# Mutating a minibinder against Peptidase C56

Target, Peptidase C56: MAENTPQITGKNIALLVTDGVELPELSEPIAAIKAAGGTPSIVSPNEESLQAMEGDWKHSEHFDVDVQLSTASAGDFDGLILPGGTLNADSLRIDKAAQRFVSAFFEAKKPVAAICHGPWILTEIDQVKGRRVTSFPSLKTDLTNSGAEWVDESAVVSEGLVTSRTPDDLDDFNHAFLTLVAQG

Starting minibinder: LKKYSYDPTDDQAVFDELEYSTNGLVATYRMYKRLPKGSDTNKYEHRQAIRAAEYVEELPEMLKEAIRQNQ

Predicted complex (target, then binder):
Amino acid sequence: MAENTPQITGKNIALLVTDGVELPELSEPIAAIKAAGGTPSIVSPNEESLQAMEGDWKHSEHFDVDVQLSTASAGDFDGLILPGGTLNADSLRIDKAAQRFVSAFFEAKKPVAAICHGPWILTEIDQVKGRRVTSFPSLKTDLTNSGAEWVDESAVVSEGLVTSRTPDDLDDFNHAFLTLVAQG
Amino acid sequence: LKKYSYDPTDDQAVFDELEYSTNGLVATYRMYKRLPKGSDTNKYEHRQAIRAAEYVEELPEMLKEAIRQNQ
Repeated sequence: MAENTPQITGKNIALLVTDGVELPELSEPIAAIKAAGGTPSIVSPNEESLQAMEGDWKHSEHFDVDVQLSTASAGDFDGLILPGGTLNADSLRIDKAAQRFVSAFFEAKKPVAAICHGPWILTEIDQVKGRRVTSFPSLKTDLTNSGAEWVDESAVVSEGLVTSRTPDDLDDFNHAFLTLVAQG
Repeated sequence: LKKYSYDPTDDQAVFDELEYSTNGLVATYRMYKRLPKGSDTNKYEHRQAIRAAEYVEELPEMLKEAIRQNQ
């Protein structure tokens, strides 16, 4: 029964997001983390709330911020999720606090999962060199130029990093990430 | 009954939503056309373009009604 869905009881997972996050890429991982017994926390440069979008054009639900990025420590978390949404990902990849927060998970060898445009920030912090990765196809050249092998697959696992392409991949994405967290 | 992220009785708000969502539809359609035909991401964007068109479809009638009420 429980063997088909990894269990992460007692684990804390950060989801790093700001305005423009792709709604299902935030809401479905949150639901999957809770269903597996973990605690999701929305970490954001925003003070109180952020607004999701659908398809990079339709404004969607607001989400409360659980932890302000300025005070966040990777030491408080067992894993990190980087959802997509073009506005969200582009804003975060130039945010120095976001870069430092993400880098700390790789330095600690904690699981990281990034979907759609979420992998964009990984090119800024040099964390894809030598890895097999995927993403939304618009990032292929950026990731390849940063030293990755880009492949067109639903969920790709490479040395503690899970990458995926679109919301269609979320089941595979969530399962791969939760598997890594449960092993740690 | 649908929930709206904008005030459907405010003609400017409905117009802004129509303009914004029409631009979203155009962008989604173009992405679907640029992705390799038959690929998983092309199929995803194909469905999203249909969803965007369905969403936009209801806005012109709402705009007409809102305009009439704001004489």

Every structure and every effect on binding described here was predicted by computation, not measured.

## Trial 1: alanine in place of Ser21

Ser21, in the binder's first helix, only grazed the target's Trp57. Alanine was predicted to boost binding greatly, and this design became the reference, the best so far and the basis for further mutations.

Ala21 still just brushed Trp57, but the binder's Glu17 gained a hydrogen bond to the backbone of target His59. Alanine favors helices more than serine does and may have steadied this stretch.

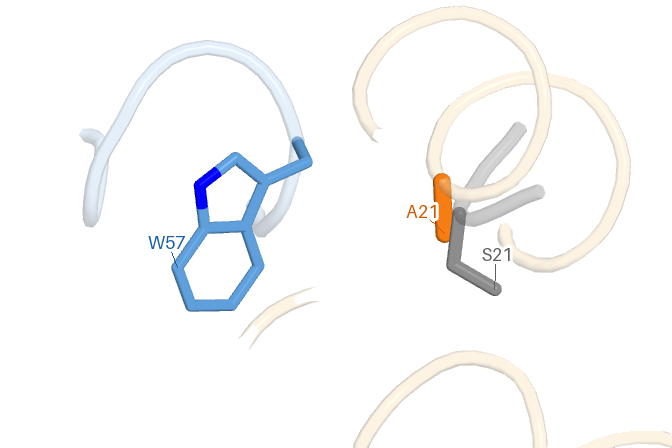
Alanine (orange) in place of the binder's Ser21 (gray), with the target's Trp57 (blue). Dashes in these pictures mark polar contacts in a single prediction; the text counts only contacts that most of the models share.

## Trial 2: aspartate in place of Glu17, tryptophan in place of Tyr20, tyrosine in place of Met31

Along the first helix, Glu17 hydrogen-bonded to target His59, Tyr20 lay against target Met53, Trp57 and His59, and Met31 rested on target Phe136. Together the mutations were predicted to weaken binding severely, and they were dropped.

No reliable bound arrangement emerged. Aspartate may have been too short or the new rings too bulky, but these effects could not be separated.

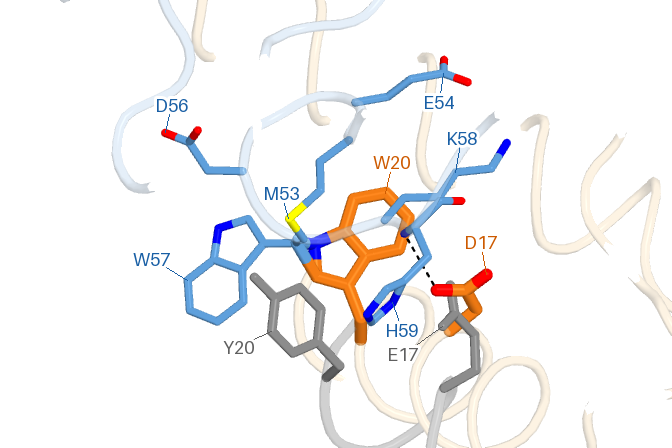
Tryptophan in place of Tyr20 and aspartate in place of Glu17, with target Met53, Trp57 and His59.

## Trial 3: glutamate in place of Asp11 and Met31, methionine in place of Glu45

Asp11, in the first helix, had no lasting target contact, while Met31 and the second helix's Glu45 both leaned on target Phe136. The modelled interface improved, and all three mutations entered the reference.

Glu31 and Met45 both met Phe136, Glu11 stayed clear, and the binder's Ser5 stopped packing against target His59. Position 45 may be the better place to offer that ring a hydrophobic side chain, though no mutation was tested alone.

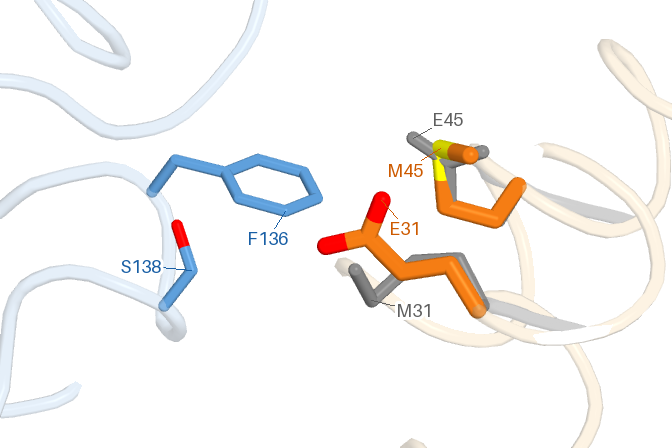
Glutamate in place of Met31 and methionine in place of Glu45, with target Phe136 and Ser138.

## Trial 4: alanine in place of Pro8

Pro8 sat in a binder loop without a steady partner on the target. Predicted binding was essentially unchanged, so the reference kept proline. Alanine found no partner either, and proline's rigidity seemed unnecessary here.

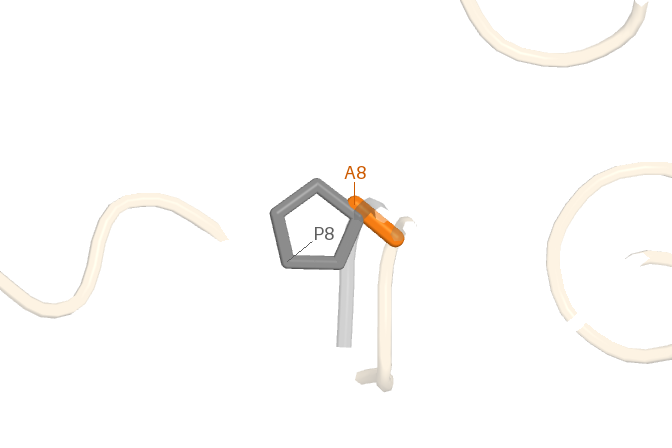
Alanine in place of Pro8, with no target residue near enough to show.

## Trial 5: asparagine in place of Tyr20

The ring of Tyr20 reached from the first helix to target Met53, Trp57 and His59. Asparagine left predicted binding about level and was not adopted.

Asn20 still touched His59 and formed a hydrogen bond to the backbone of target Asp56, which may have offset the lost ring packing.

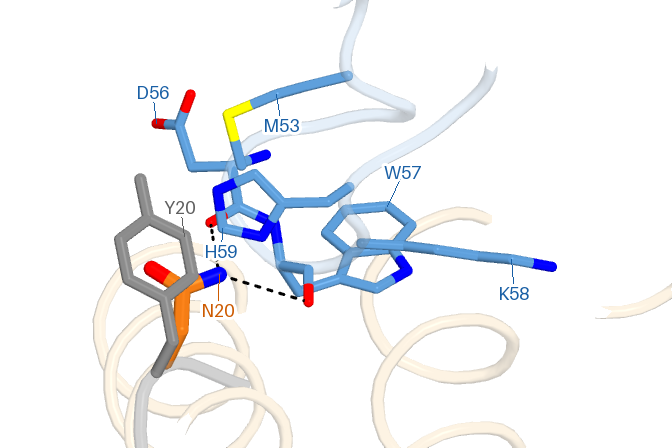
Asparagine in place of Tyr20, with target Met53, Asp56, Trp57 and His59.

## Trial 6: methionine in place of Tyr44

Tyr44, in the second helix, rested against target Thr166 and Pro167. Methionine was predicted to destabilize the complex greatly, and the reference stood.

The variant could not be placed on the target with confidence. Aromatic rings often stack well on proline, and a flexible chain probably could not supply the same flat surface.

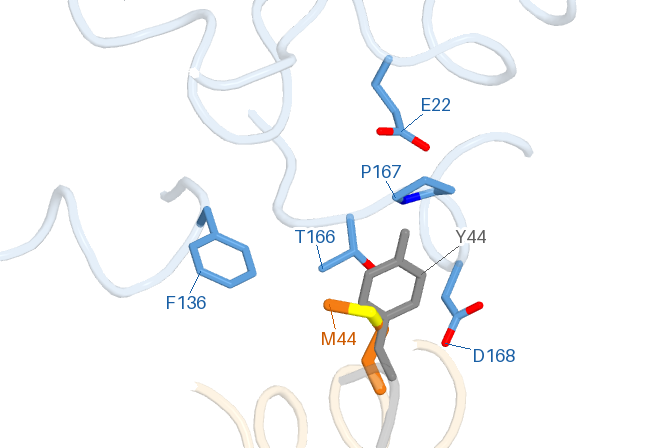
Methionine in place of Tyr44, overlaid on the earlier design's pose, with target Thr166, Pro167 and Asp168.

## Trial 7: aspartate in place of Lys3, tyrosine in place of Thr41 and Arg47

The loop residue Lys3 had no regular target contact. In the second helix, Thr41 touched target Pro137 and Arg165, and Arg47 formed a salt bridge with target Asp168. The set was predicted to diminish binding sharply and was discarded.

The model gave no dependable binding position. Crowding at position 41 and loss of the salt bridge were both plausible causes.

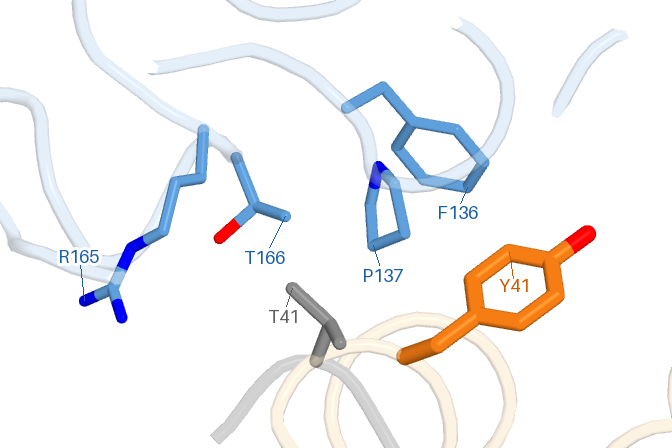
Tyrosine in place of Thr41, with target Phe136, Pro137, Arg165 and Thr166.

## Trial 8: glutamate in place of Gln48

Gln48, in the second helix, made only glancing contact with target Trp57. The modelled interface neither improved nor deteriorated appreciably, and the reference was retained.

Glu48 lay near target Glu22. Two negative charges would normally repel, but any cost here appeared small or was offset.

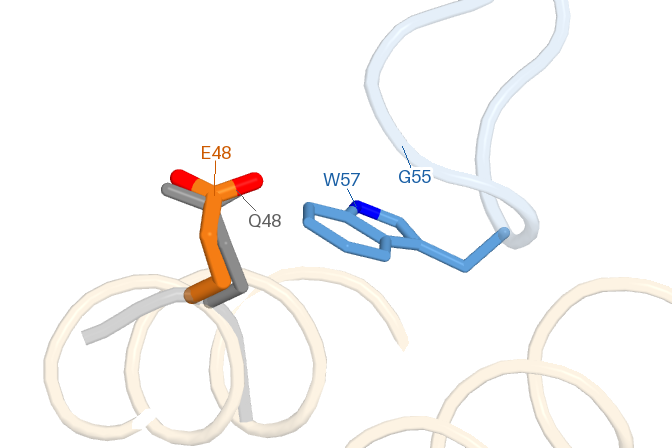
Glutamate in place of Gln48, with target Gly55 and Trp57.

## Trial 9: serine in place of Asp7, histidine in place of Asn42, glutamate in place of Gln48, glutamine in place of Glu54

The binder's Asp7, in a loop, and its Asn42 and Glu54, in the second helix, had no steady target contacts, while Gln48 skimmed target Trp57. The combination was predicted to strengthen binding and became the reference.

Glu48 again sat near target Glu22, and the other three made no lasting contact, so the contacts did not explain the gain. Since Glu48 alone had been neutral, the other mutations probably contributed.

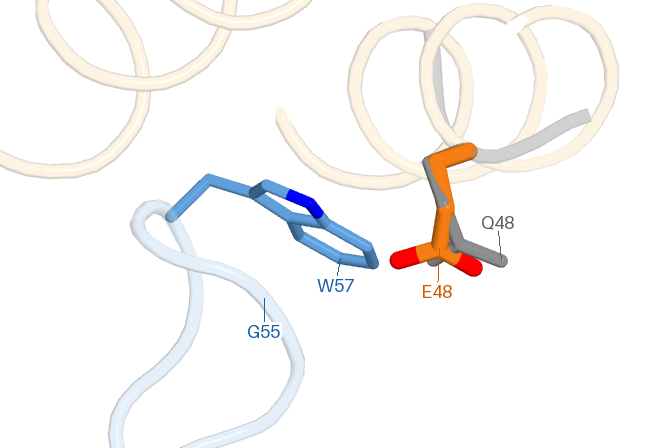
Glutamate in place of the binder's Gln48, beside Gly55 and Trp57 of the target.

## Trial 10: valine in place of Leu1, arginine in place of Lys3, histidine in place of Tyr44

In the binder's opening loop, Leu1 had no steady contact and Lys3 grazed target Lys58. Tyr44 covered target Thr166, Pro167 and Asp168. The modelled interface deteriorated, and the mutations were left behind.

Val1 and Arg3 behaved like their predecessors. His44 held Thr166 and Pro167 but lost Asp168, while the binder's Glu48 gained a hydrogen bond to target Trp57. The smaller ring was the likeliest cause, although it was not isolated.

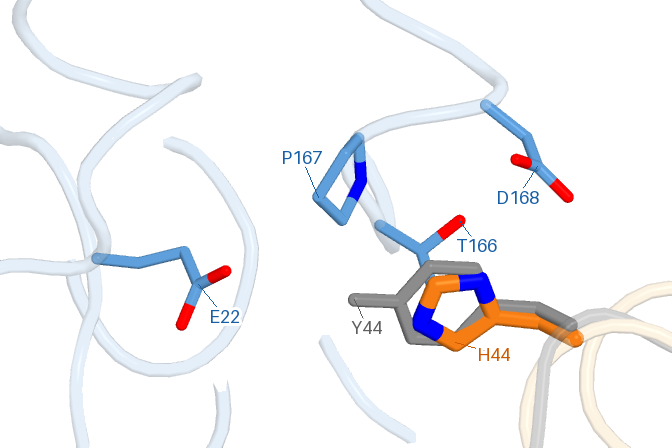
Histidine in place of Tyr44, with target Thr166, Pro167 and Asp168.

## Trial 11: arginine in place of Tyr55

Tyr55, in the second helix, lay against target Trp57 and Lys58. Arginine was predicted to weaken binding greatly, so tyrosine stayed.

Arg55 still touched Lys58 but traded packing against Trp57 for a hydrogen bond to its backbone. The binder's Asn23 and Ala27 now met Trp57, while its Ser5 lost hydrogen bonds to target Gln51 and His59 and contact with Ser60. Removing the ring may have shifted the binder, and a positive charge beside Lys58 may have added to the cost.

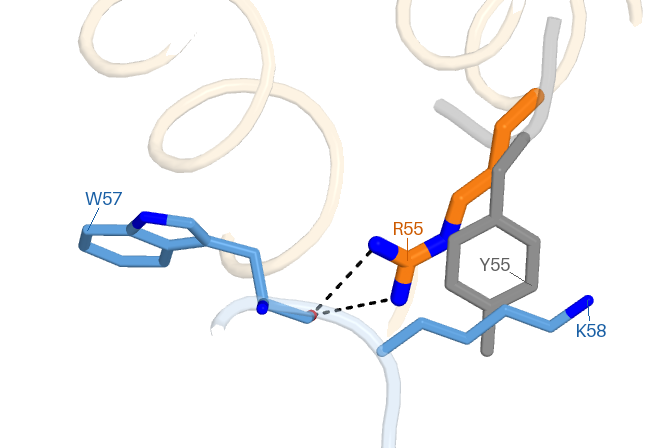
Arginine in place of Tyr55, with target Trp57 and Lys58.

## Trial 12: leucine in place of Tyr20, proline in place of Glu31, valine in place of Leu35, glutamine in place of Asp40

Tyr20 contacted target Met53, Trp57 and His59, and Glu31 met target Phe136. Leu35, in the loop between the helices, touched target Pro137, and Asp40, in the second helix, formed a salt bridge with target Arg165. These mutations were predicted to destabilize the complex severely, and none was kept.

Leu20 retained the old contacts and added target Lys58, but Pro31 and Val35 lost their partners, and Gln40 touched Arg165 without the salt bridge. Those losses probably mattered, and proline may also have distorted the first helix.

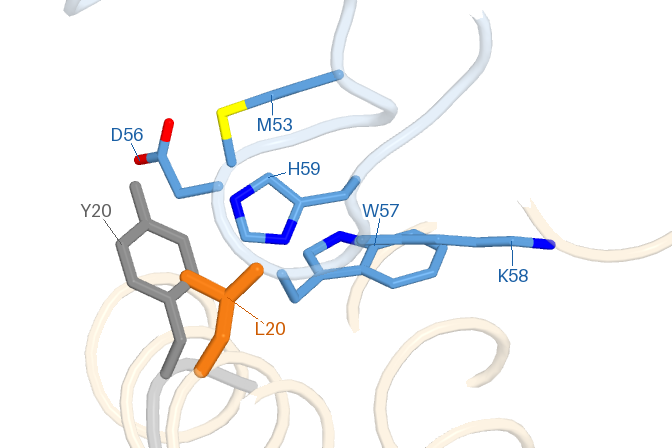
Leucine in place of Tyr20, with target Met53, Trp57, Lys58 and His59.

## Trial 13: tyrosine in place of Glu48

Glu48, in the second helix, sat close to the like-charged Glu22 of the target. With tyrosine, the modelled interface deteriorated sharply, and the reference kept glutamate.

Tyr48 hydrogen-bonded to target Glu22 and the backbone of Gly55, and pressed against Gly55 and Trp57, while the binder's Ser5 lost its hydrogen bond to target Gln51. The added contacts did not account for the decline; perhaps fitting the large ring strained the interface elsewhere.

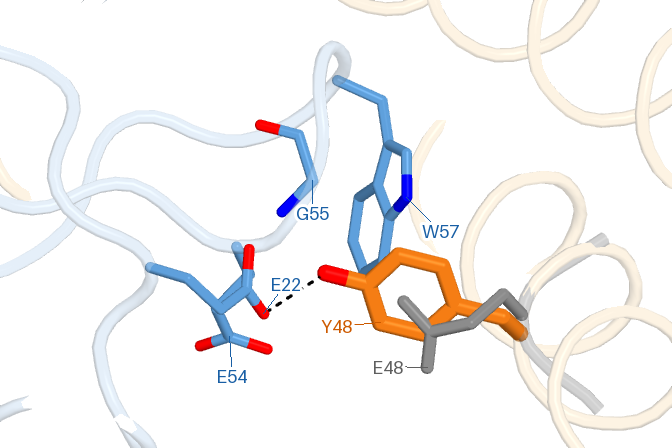
Tyrosine in place of Glu48, with target Glu22, Gly55 and Trp57.

## Trial 14: proline in place of Ser5, leucine in place of Ala21, valine in place of Tyr44

The loop residue Ser5 hydrogen-bonded to target Gln51 and the backbone of His59, and touched Ser60. Ala21 brushed target Trp57, and Tyr44 spanned target Thr166, Pro167 and Asp168. The trio was predicted to diminish binding greatly and was rejected.

No trustworthy bound structure resulted. Each mutation could have contributed, as proline lacks serine's hydrogen-bond donors, leucine needs more room than alanine, and valine has no ring.

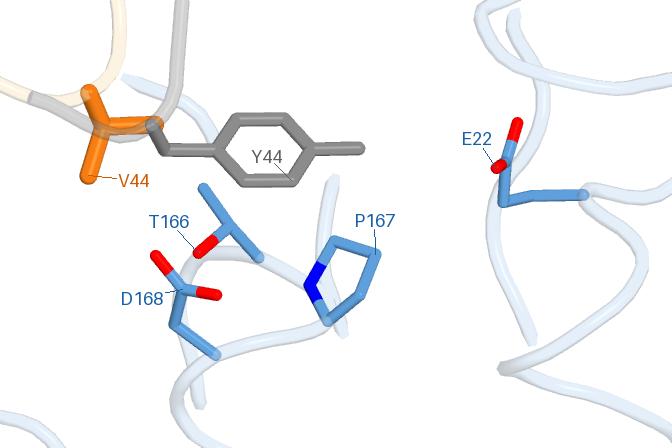
Valine in place of Tyr44, with target Thr166, Pro167 and Asp168.

## Trial 15: methionine in place of Leu35, tryptophan in place of Tyr44, glutamate in place of Arg47, glutamine in place of Glu48

Leu35 touched target Pro137, Tyr44 covered target Thr166 through Asp168, Arg47 paired with Asp168, and Glu48 lay near target Glu22. The mutations were predicted to weaken binding, leaving the reference unchanged.

Met35 and Trp44 kept the old contacts and each added target Phe136, while Gln48 settled against target Trp57. Glu47 had no steady partner. Losing its salt bridge through charge reversal plausibly outweighed the extra packing, though this was not tested separately.

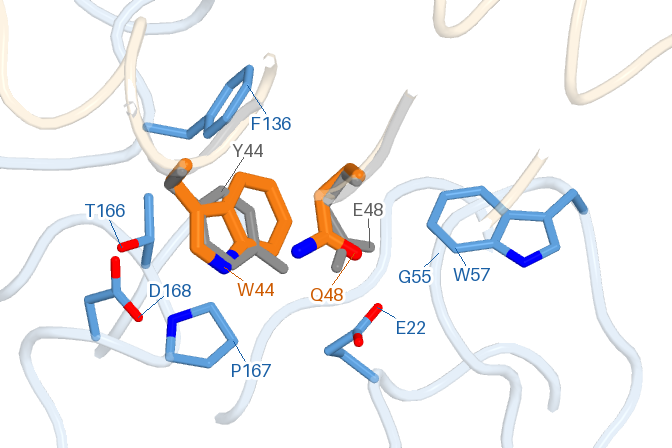
Tryptophan in place of Tyr44 and glutamine in place of Glu48, with target Glu22, Trp57, Phe136, Pro167 and Asp168.

## The final design

The best design came from trial 9 and was predicted to bind far more strongly than the start. It carried Ala21 from trial 1; Glu11, Glu31 and Met45 from trial 3; and Ser7, His42, Glu48 and Gln54 from trial 9.

Final sequence: LKKYSYSPTDEQAVFDELEYATNGLVATYREYKRLPKGSDTHKYMHREAIRAAQYVEELPEMLKEAIRQNQ

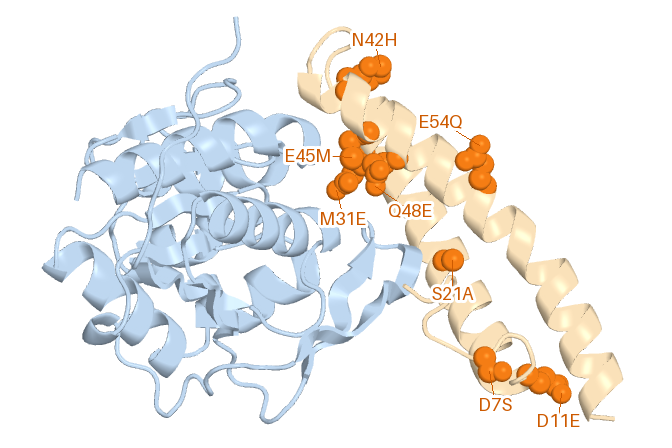
The final complex, with the target pale blue, the binder pale orange and side chains that differ from the start as orange spheres.

## What this target wants from a binder

The predictions favored two tyrosines on the binder's second helix: Tyr44 against target Thr166, Pro167 and Asp168, and Tyr55 against target Trp57 and Lys58. Replacing either alone was very costly. In the first helix they strongly preferred alanine to serine at position 21, whereas position 20 accepted tyrosine or asparagine.

Combined mutations gave less certain support to salt bridges from binder Asp40 to target Arg165 and from binder Arg47 to target Asp168. They also pointed to Met45 with Glu31 at target Phe136, Leu35 and Thr41 at target Pro137, and hydrogen bonds from Ser5 and Glu17 to target His59.

The predictions disfavored tyrosine at position 48, where glutamine and glutamate did about equally well, and combinations that broke a salt bridge or put proline at a contact position. Extra contacts alone were no guarantee of stronger predicted binding.